# Mutating a minibinder against a bacterial DUF4259 protein

The target is a bacterial DUF4259 domain-containing protein: MGMWAYEPWDNDEAADWYGDLMDQTRLREAWLEGINQDPGDSPGVVRAAGALFVMLGRVYVWPITTFDEDLERAIAALSRVAECDEYKESPELIELVTKEIEELKSRRKNNSDNASPSIPASAKPWWKFW

The starting design is a 68-residue minibinder: SEKEVLLKLFKFVIDVLIAENEDITFEDIMRFLRSLKNFYQKFYSPEILEEVWERAREYAERRMEERQ

Every structure and outcome here is a computational prediction, and none comes from an experiment.

## 1. L9R and F12Y

Does the L9R/F12Y variant retain less affinity than the starting design, our first incumbent? Yes, it is predicted to retain far less. In the binder's first helix, Leu9 rests against target Leu21, Thr25 and Leu27, while Phe12 meets target Tyr18 and Leu56. The variant has no reliable binding pose. Adding a charge and a hydroxyl to this largely nonpolar patch is probably costly, though either mutation could be responsible.

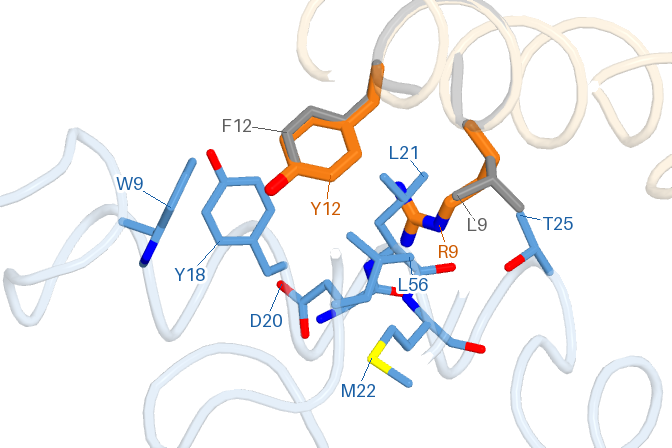
L9R and F12Y, overlaid on the earlier pose near target Tyr18, Leu21, Thr25 and Leu56, with old side chains gray, new ones orange and target residues blue. These views use one predicted model apiece and draw its polar contacts as dashes; the text counts only contacts that most of the models share.

## 2. Y40F

Is the Y40F variant a better binder than the incumbent? No, it is predicted to be poorer. Tyr40, in the binder's second helix, hydrogen-bonds to the backbone and side chain of target Thr25. Phenylalanine keeps the ring's contacts with target Thr25, Leu27 and Ala30 but lacks the bonding hydroxyl. Binder Tyr44 picks up a bond to that backbone, apparently without making up the loss.

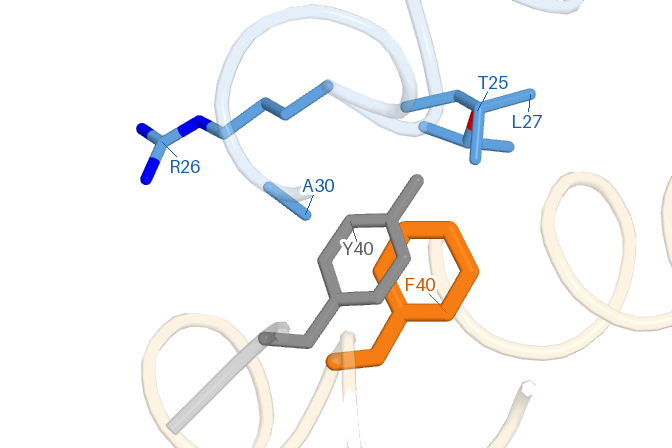
Y40F beside target Thr25, Leu27 and Ala30.

## 3. K8R and L9F

Is the K8R/L9F variant stronger or weaker than the incumbent? Weaker, by prediction. Binder Lys8 only grazes target Leu21, and arginine preserves its charge. Phenylalanine keeps position 9 nonpolar but may be too bulky against target Leu21, Thr25 and Leu27. With two mutations and no dependable pose, that remains a guess.

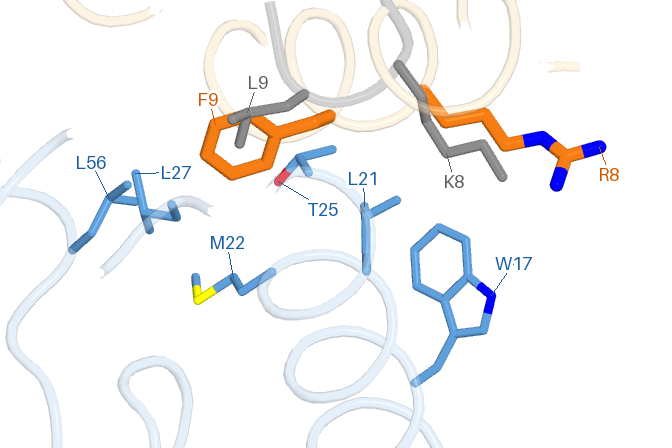
K8R and L9F near target Trp17, Leu21, Thr25 and Leu27.

## 4. S35A

Does the S35A variant hold less affinity than the incumbent? Yes, its computed affinity is lower. This position in the binder's second helix just brushes target Ala48, with or without serine's hydroxyl. The contacts do not explain the drop.

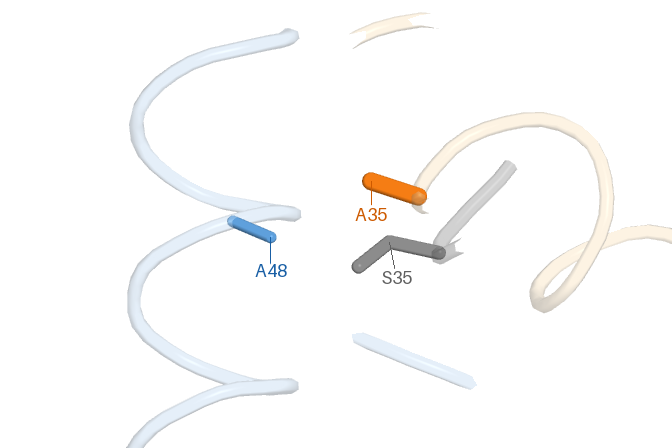
S35A next to target Ala48.

## 5. V5A

Does the V5A variant bind better than the incumbent? Yes, it is modelled as the better binder. Val5, early in the binder's first helix, leans on target Gln24, whereas alanine only skims target Leu21, Gln24 and Thr25. Elsewhere, binder Phe12 gains contact with target Trp17, and binder Asn38 hydrogen-bonds to target Gln37 and touches target Val45. The smaller side chain may let the helices settle differently. V5A is carried forward.

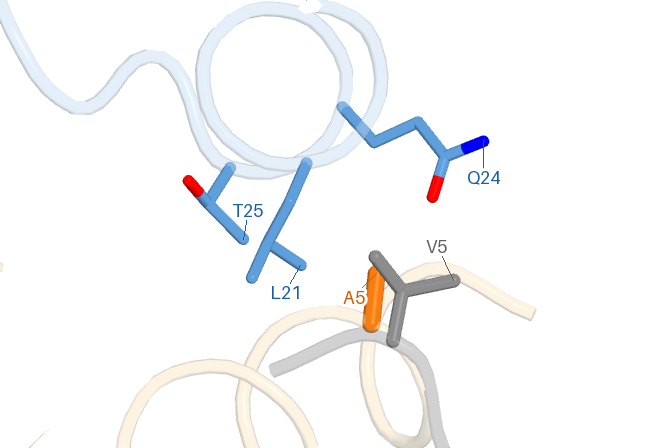
V5A facing target Leu21, Gln24 and Thr25.

## 6. Y40F with Ala5

Does Y40F strengthen or weaken the new incumbent? It greatly weakens predicted binding. The ring keeps its neighbours but again loses the hydrogen bonds to target Thr25, and binder Asn38 lets go of target Gln37 and Val45. Gains elsewhere, including a bond from binder Asn21 to target Trp127, do not appear to compensate.

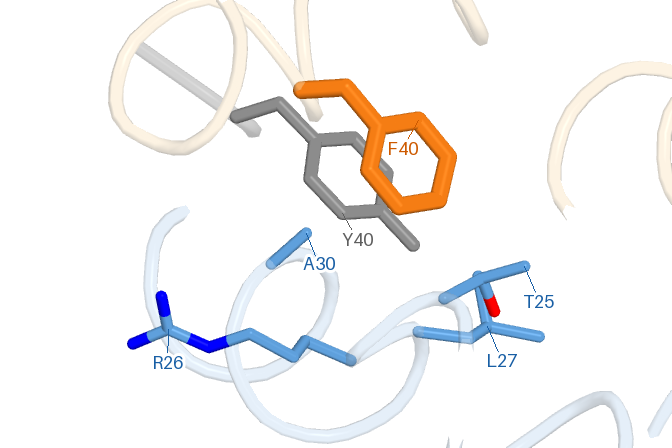
Y40F with target Thr25, Arg26, Leu27 and Ala30.

## 7. L9K and D23S

Does the L9K/D23S variant lose affinity relative to the incumbent? Yes, the predicted loss is large, and the binder can no longer be placed with confidence. Its loop residue Asp23 has no lasting target contact to give up. Suspicion therefore falls on Lys9, which would bring a charge to target Leu21 and Leu27, though the mutations are not tested separately.

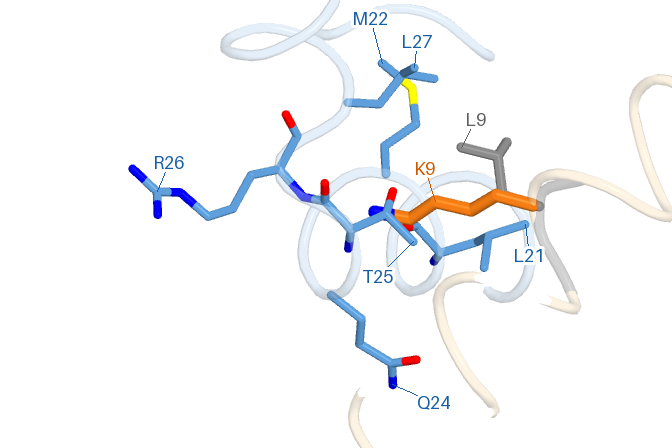
L9K, overlaid on the earlier pose near target Leu21, Thr25 and Leu27.

## 8. F32Y and F43E

Is the F32Y/F43E variant an improvement on the incumbent? No, it is expected to bind far more poorly, and its pose is uncertain. In the binder's second helix, Phe32 lies on target Ala48, Leu52 and Met55, nonpolar side chains that offer a hydroxyl little. Binder Phe43 covers target Arg26, Glu29, Ala30 and Glu33, where another glutamate risks repulsion. Either mismatch could account for the result.

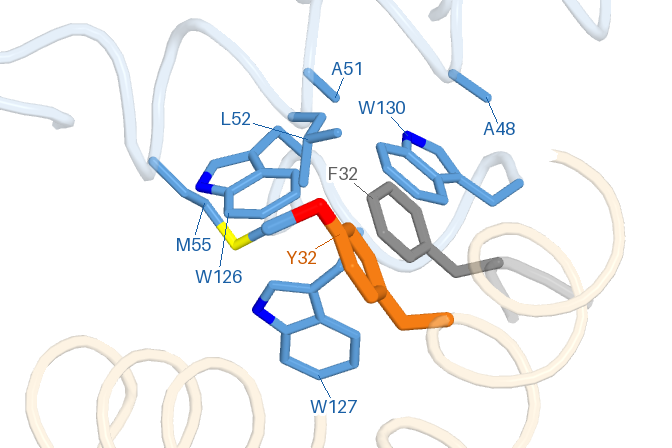
F32Y among target Ala48, Leu52, Met55 and Trp130.

## 9. L6F

Is the L6F variant a stronger or weaker binder than the incumbent? Much weaker, the prediction says. Leu6 in the binder's first helix sits against target Thr25, and with phenylalanine no convincing complex emerges. Both side chains are hydrophobic, so the ring's size or shape is the likely problem.

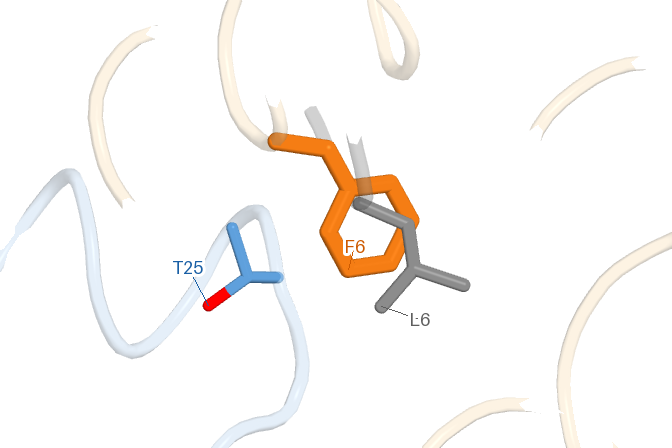
L6F beside target Thr25.

## 10. N21S

Does the N21S variant keep less affinity than the incumbent? Yes, it is computed to keep less. Asn21, in the loop after the binder's first helix, makes glancing contact with target Trp127. The shorter serine makes no consistent contact, suggesting that even this light touch is useful.

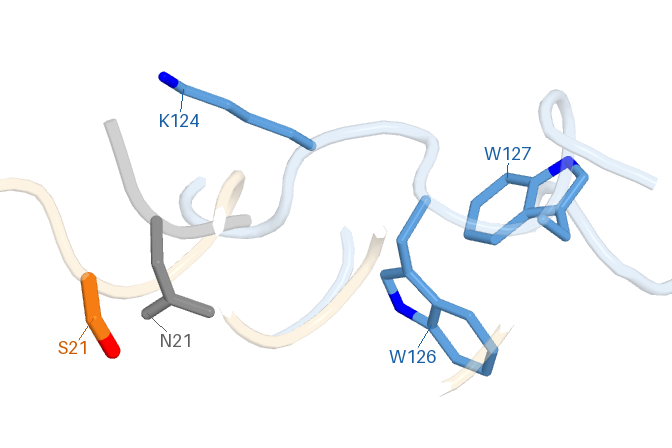
N21S near target Lys124, Trp126 and Trp127.

## 11. L9T

Does L9T make a better binder than the incumbent? No, the variant is predicted to be far poorer, with no trustworthy pose. Threonine is shorter and more polar than leucine, and less suited to a helix. It probably cannot fill the space against target Leu21, Thr25 and Leu27. This single mutation shows that binder position 9 is sensitive in its own right.

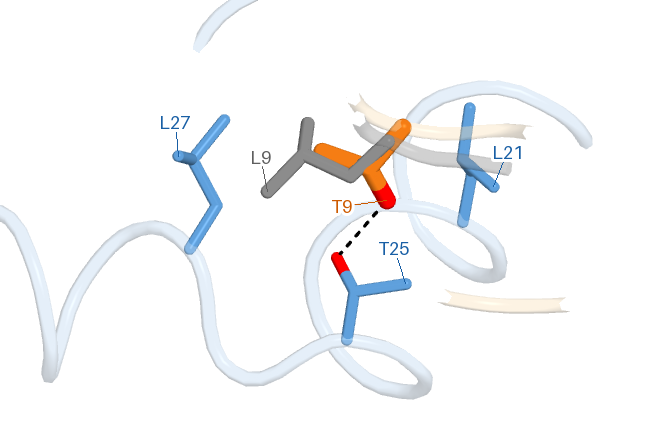
L9T facing target Leu21, Thr25 and Leu27.

## 12. V13I and S35A

Is the V13I/S35A variant stronger or weaker than the incumbent? Its predicted binding is stronger. Val13 in the binder's first helix scarcely reaches target Leu52 and Met55, while isoleucine, one carbon larger, settles against Leu52. Binder position 35 still only brushes target Ala48, and binder Phe12 loses contact with target Trp17. Since S35A alone hurts the starting design, Ile13 is the more plausible source of the gain, but it is never tested alone. Both mutations join V5A in the incumbent.

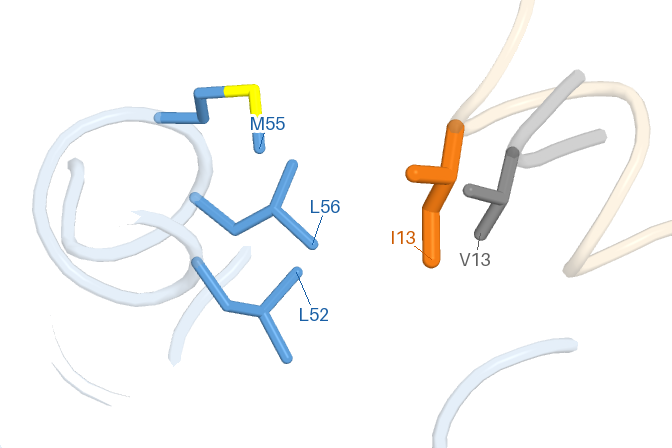
V13I near target Leu52, Met55 and Leu56.

## 13. E2K and F39M

Does the E2K/F39M variant retain less affinity than the incumbent? No, it is predicted to hold more. In the binder's second helix, Met39 keeps phenylalanine's contacts with target Ala30, Val45, Ala48 and Ala49, but drops those with Gly34 and Leu52. Binder Phe12 also regains target Trp17.

Flexible methionine may fit this patch of small side chains better than a rigid ring. Binder position 2 makes no steady contact before or after, but its charge reversal could still matter. Both mutations are kept.

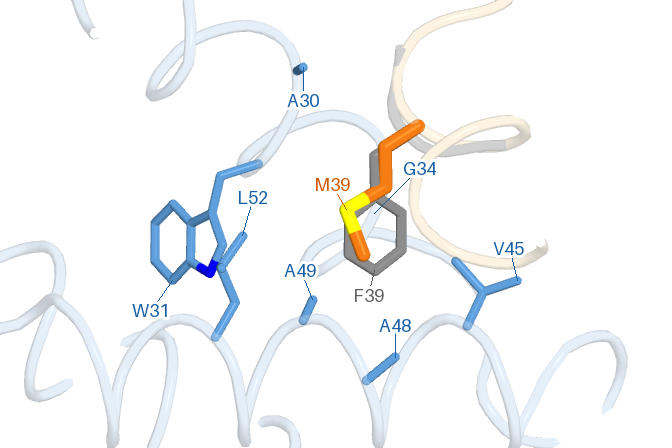
F39M among target Ala30, Val45, Ala48 and Ala49.

## 14. A5M and Y40V

Does the A5M/Y40V variant outperform the incumbent? No, its modelled binding is far poorer, and no clear pose is found. Methionine puts bulk back beside target Gln24. Valine removes both the hydroxyl that bonds to target Thr25 and the ring that covers target Leu27 and Ala30. The earlier Y40F results make Val40 a suspect, without clearing Met5.

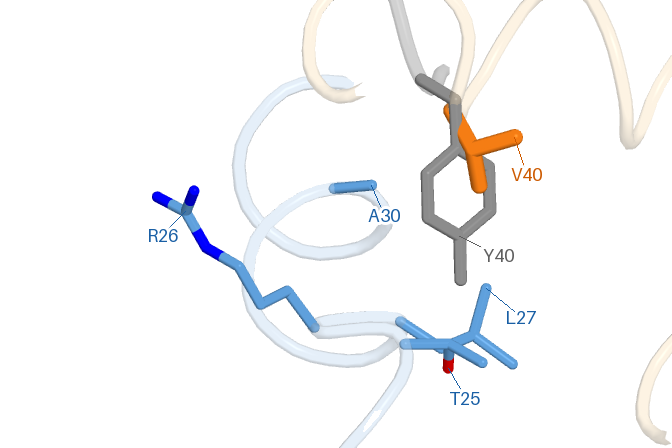
Y40V beside target Thr25, Leu27 and Ala30.

## 15. Y40F with Met39

With binder Met39 now next door, is the Y40F variant stronger or weaker than the incumbent? It is predicted to be weaker. Once more the packing survives and the hydrogen bonds to target Thr25 vanish. Binder Tyr44 now touches that threonine and bonds to its backbone, but seems an incomplete substitute.

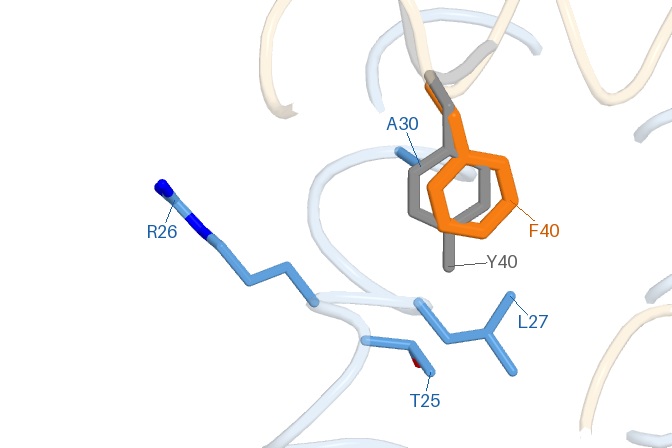
Y40F near target Thr25, Arg26, Leu27 and Ala30.

## 16. D28S

Does the D28S variant have less affinity than the incumbent? No, its computed affinity is about the same. Asp28, early in the binder's second helix, rests on target Trp127 and hydrogen-bonds to it. Serine keeps the contact and bonds to the tryptophan's backbone, so the negative charge seems dispensable. The incumbent stays, with Asp28.

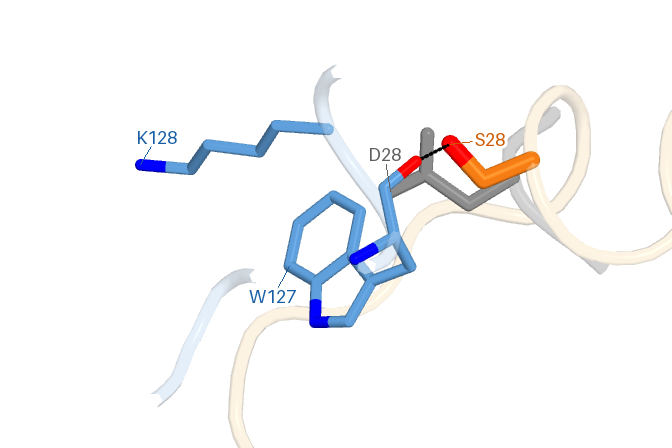
D28S next to target Trp127 and Lys128.

## 17. M39F and F43K

Is the M39F/F43K variant a better binder than the incumbent? No, it is expected to be much poorer. Binder Phe39 recovers its contacts with target Gly34 and Leu52. Binder Lys43 forms a salt bridge with target Glu29, but neither it nor its neighbour Lys42 still packs against target Glu33. The salt bridge may be a poor trade for an aromatic ring, although losing Met39 could also contribute.

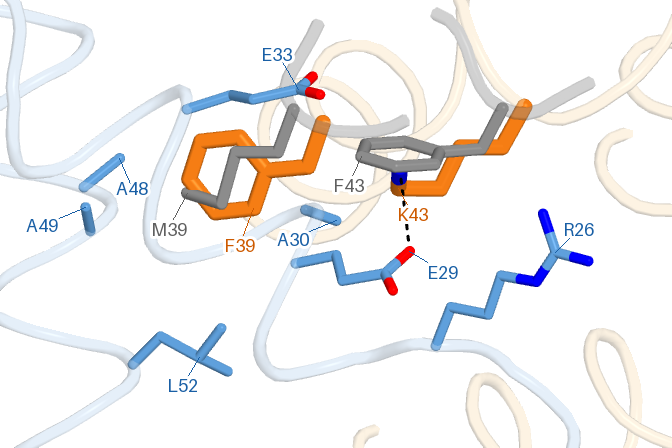
M39F and F43K with target Glu29, Ala30, Glu33 and Leu52.

## 18. Y40E

Is the Y40E variant stronger or weaker than the incumbent? Far weaker in the prediction, with no well-defined pose. Glutamate cannot ordinarily donate a hydrogen bond to target Thr25 as tyrosine can. It would also replace a ring with a charge beside nonpolar target Leu27 and Ala30, which probably adds to the cost.

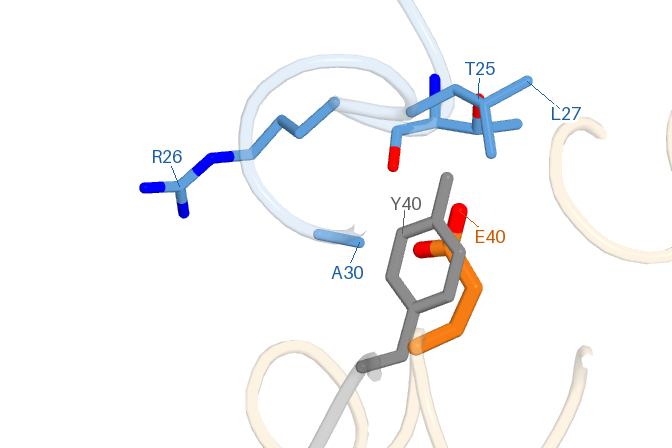
Y40E facing target Thr25, Leu27 and Ala30.

## What this target wants from a binder

The best design is variant 13, which carries E2K, V5A, V13I, S35A and F39M. It is predicted to bind far better than the starting design, with a confidently modelled interface.

Its sequence is: SKKEALLKLFKFIIDVLIAENEDITFEDIMRFLRALKNMYQKFYSPEILEEVWERAREYAERRMEERQ

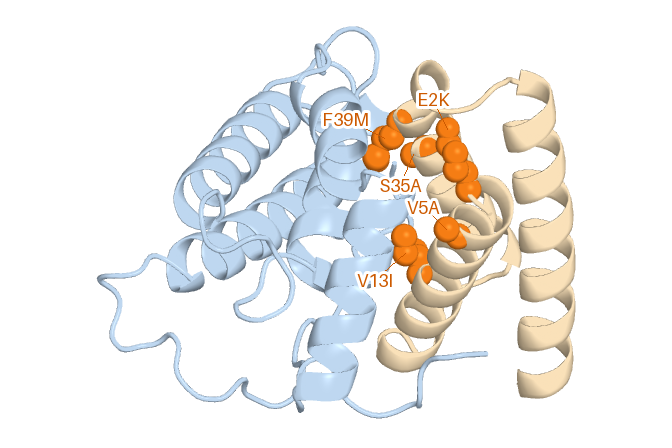
The whole final complex, with the target pale blue, the binder pale orange and side chains that differ from the start as orange spheres.

The predictions favor two helices presenting a closely fitted hydrophobic face. On the binder's first helix, Leu6 meets target Thr25, and Leu9 lies against target Leu21 and Leu27. Phe12, Ile13, Val16 and Leu17 extend that face toward target Leu52, Met55 and Leu56. Size appears to matter in both directions: alanine beats valine at position 5, while the larger isoleucine at 13 belongs to a winning pair.

On the second helix, the clearest preference is Tyr40, whose ring provides packing and whose hydroxyl bonds to target Thr25. The favored design also has Phe32 against target Leu52 and Met55, Met39 over target Val45, Ala48 and Ala49, and Phe43 across target Glu29 and Glu33, though evidence for these comes from paired mutations. Polar residues complete the interface: binder Asn38 bonds to target Gln37, binder Lys42 pairs with target Glu33, and binder Asn21 and Asp28 meet target Trp127. Serine does about as well at 28, but not at 21.

The predictions argue against replacing Tyr40, even with phenylalanine, putting a ring at position 6, or shortening Leu9 to threonine. Paired mutations also counsel against charge or extra bulk at 9, a hydroxyl at 32, and either charge at 43.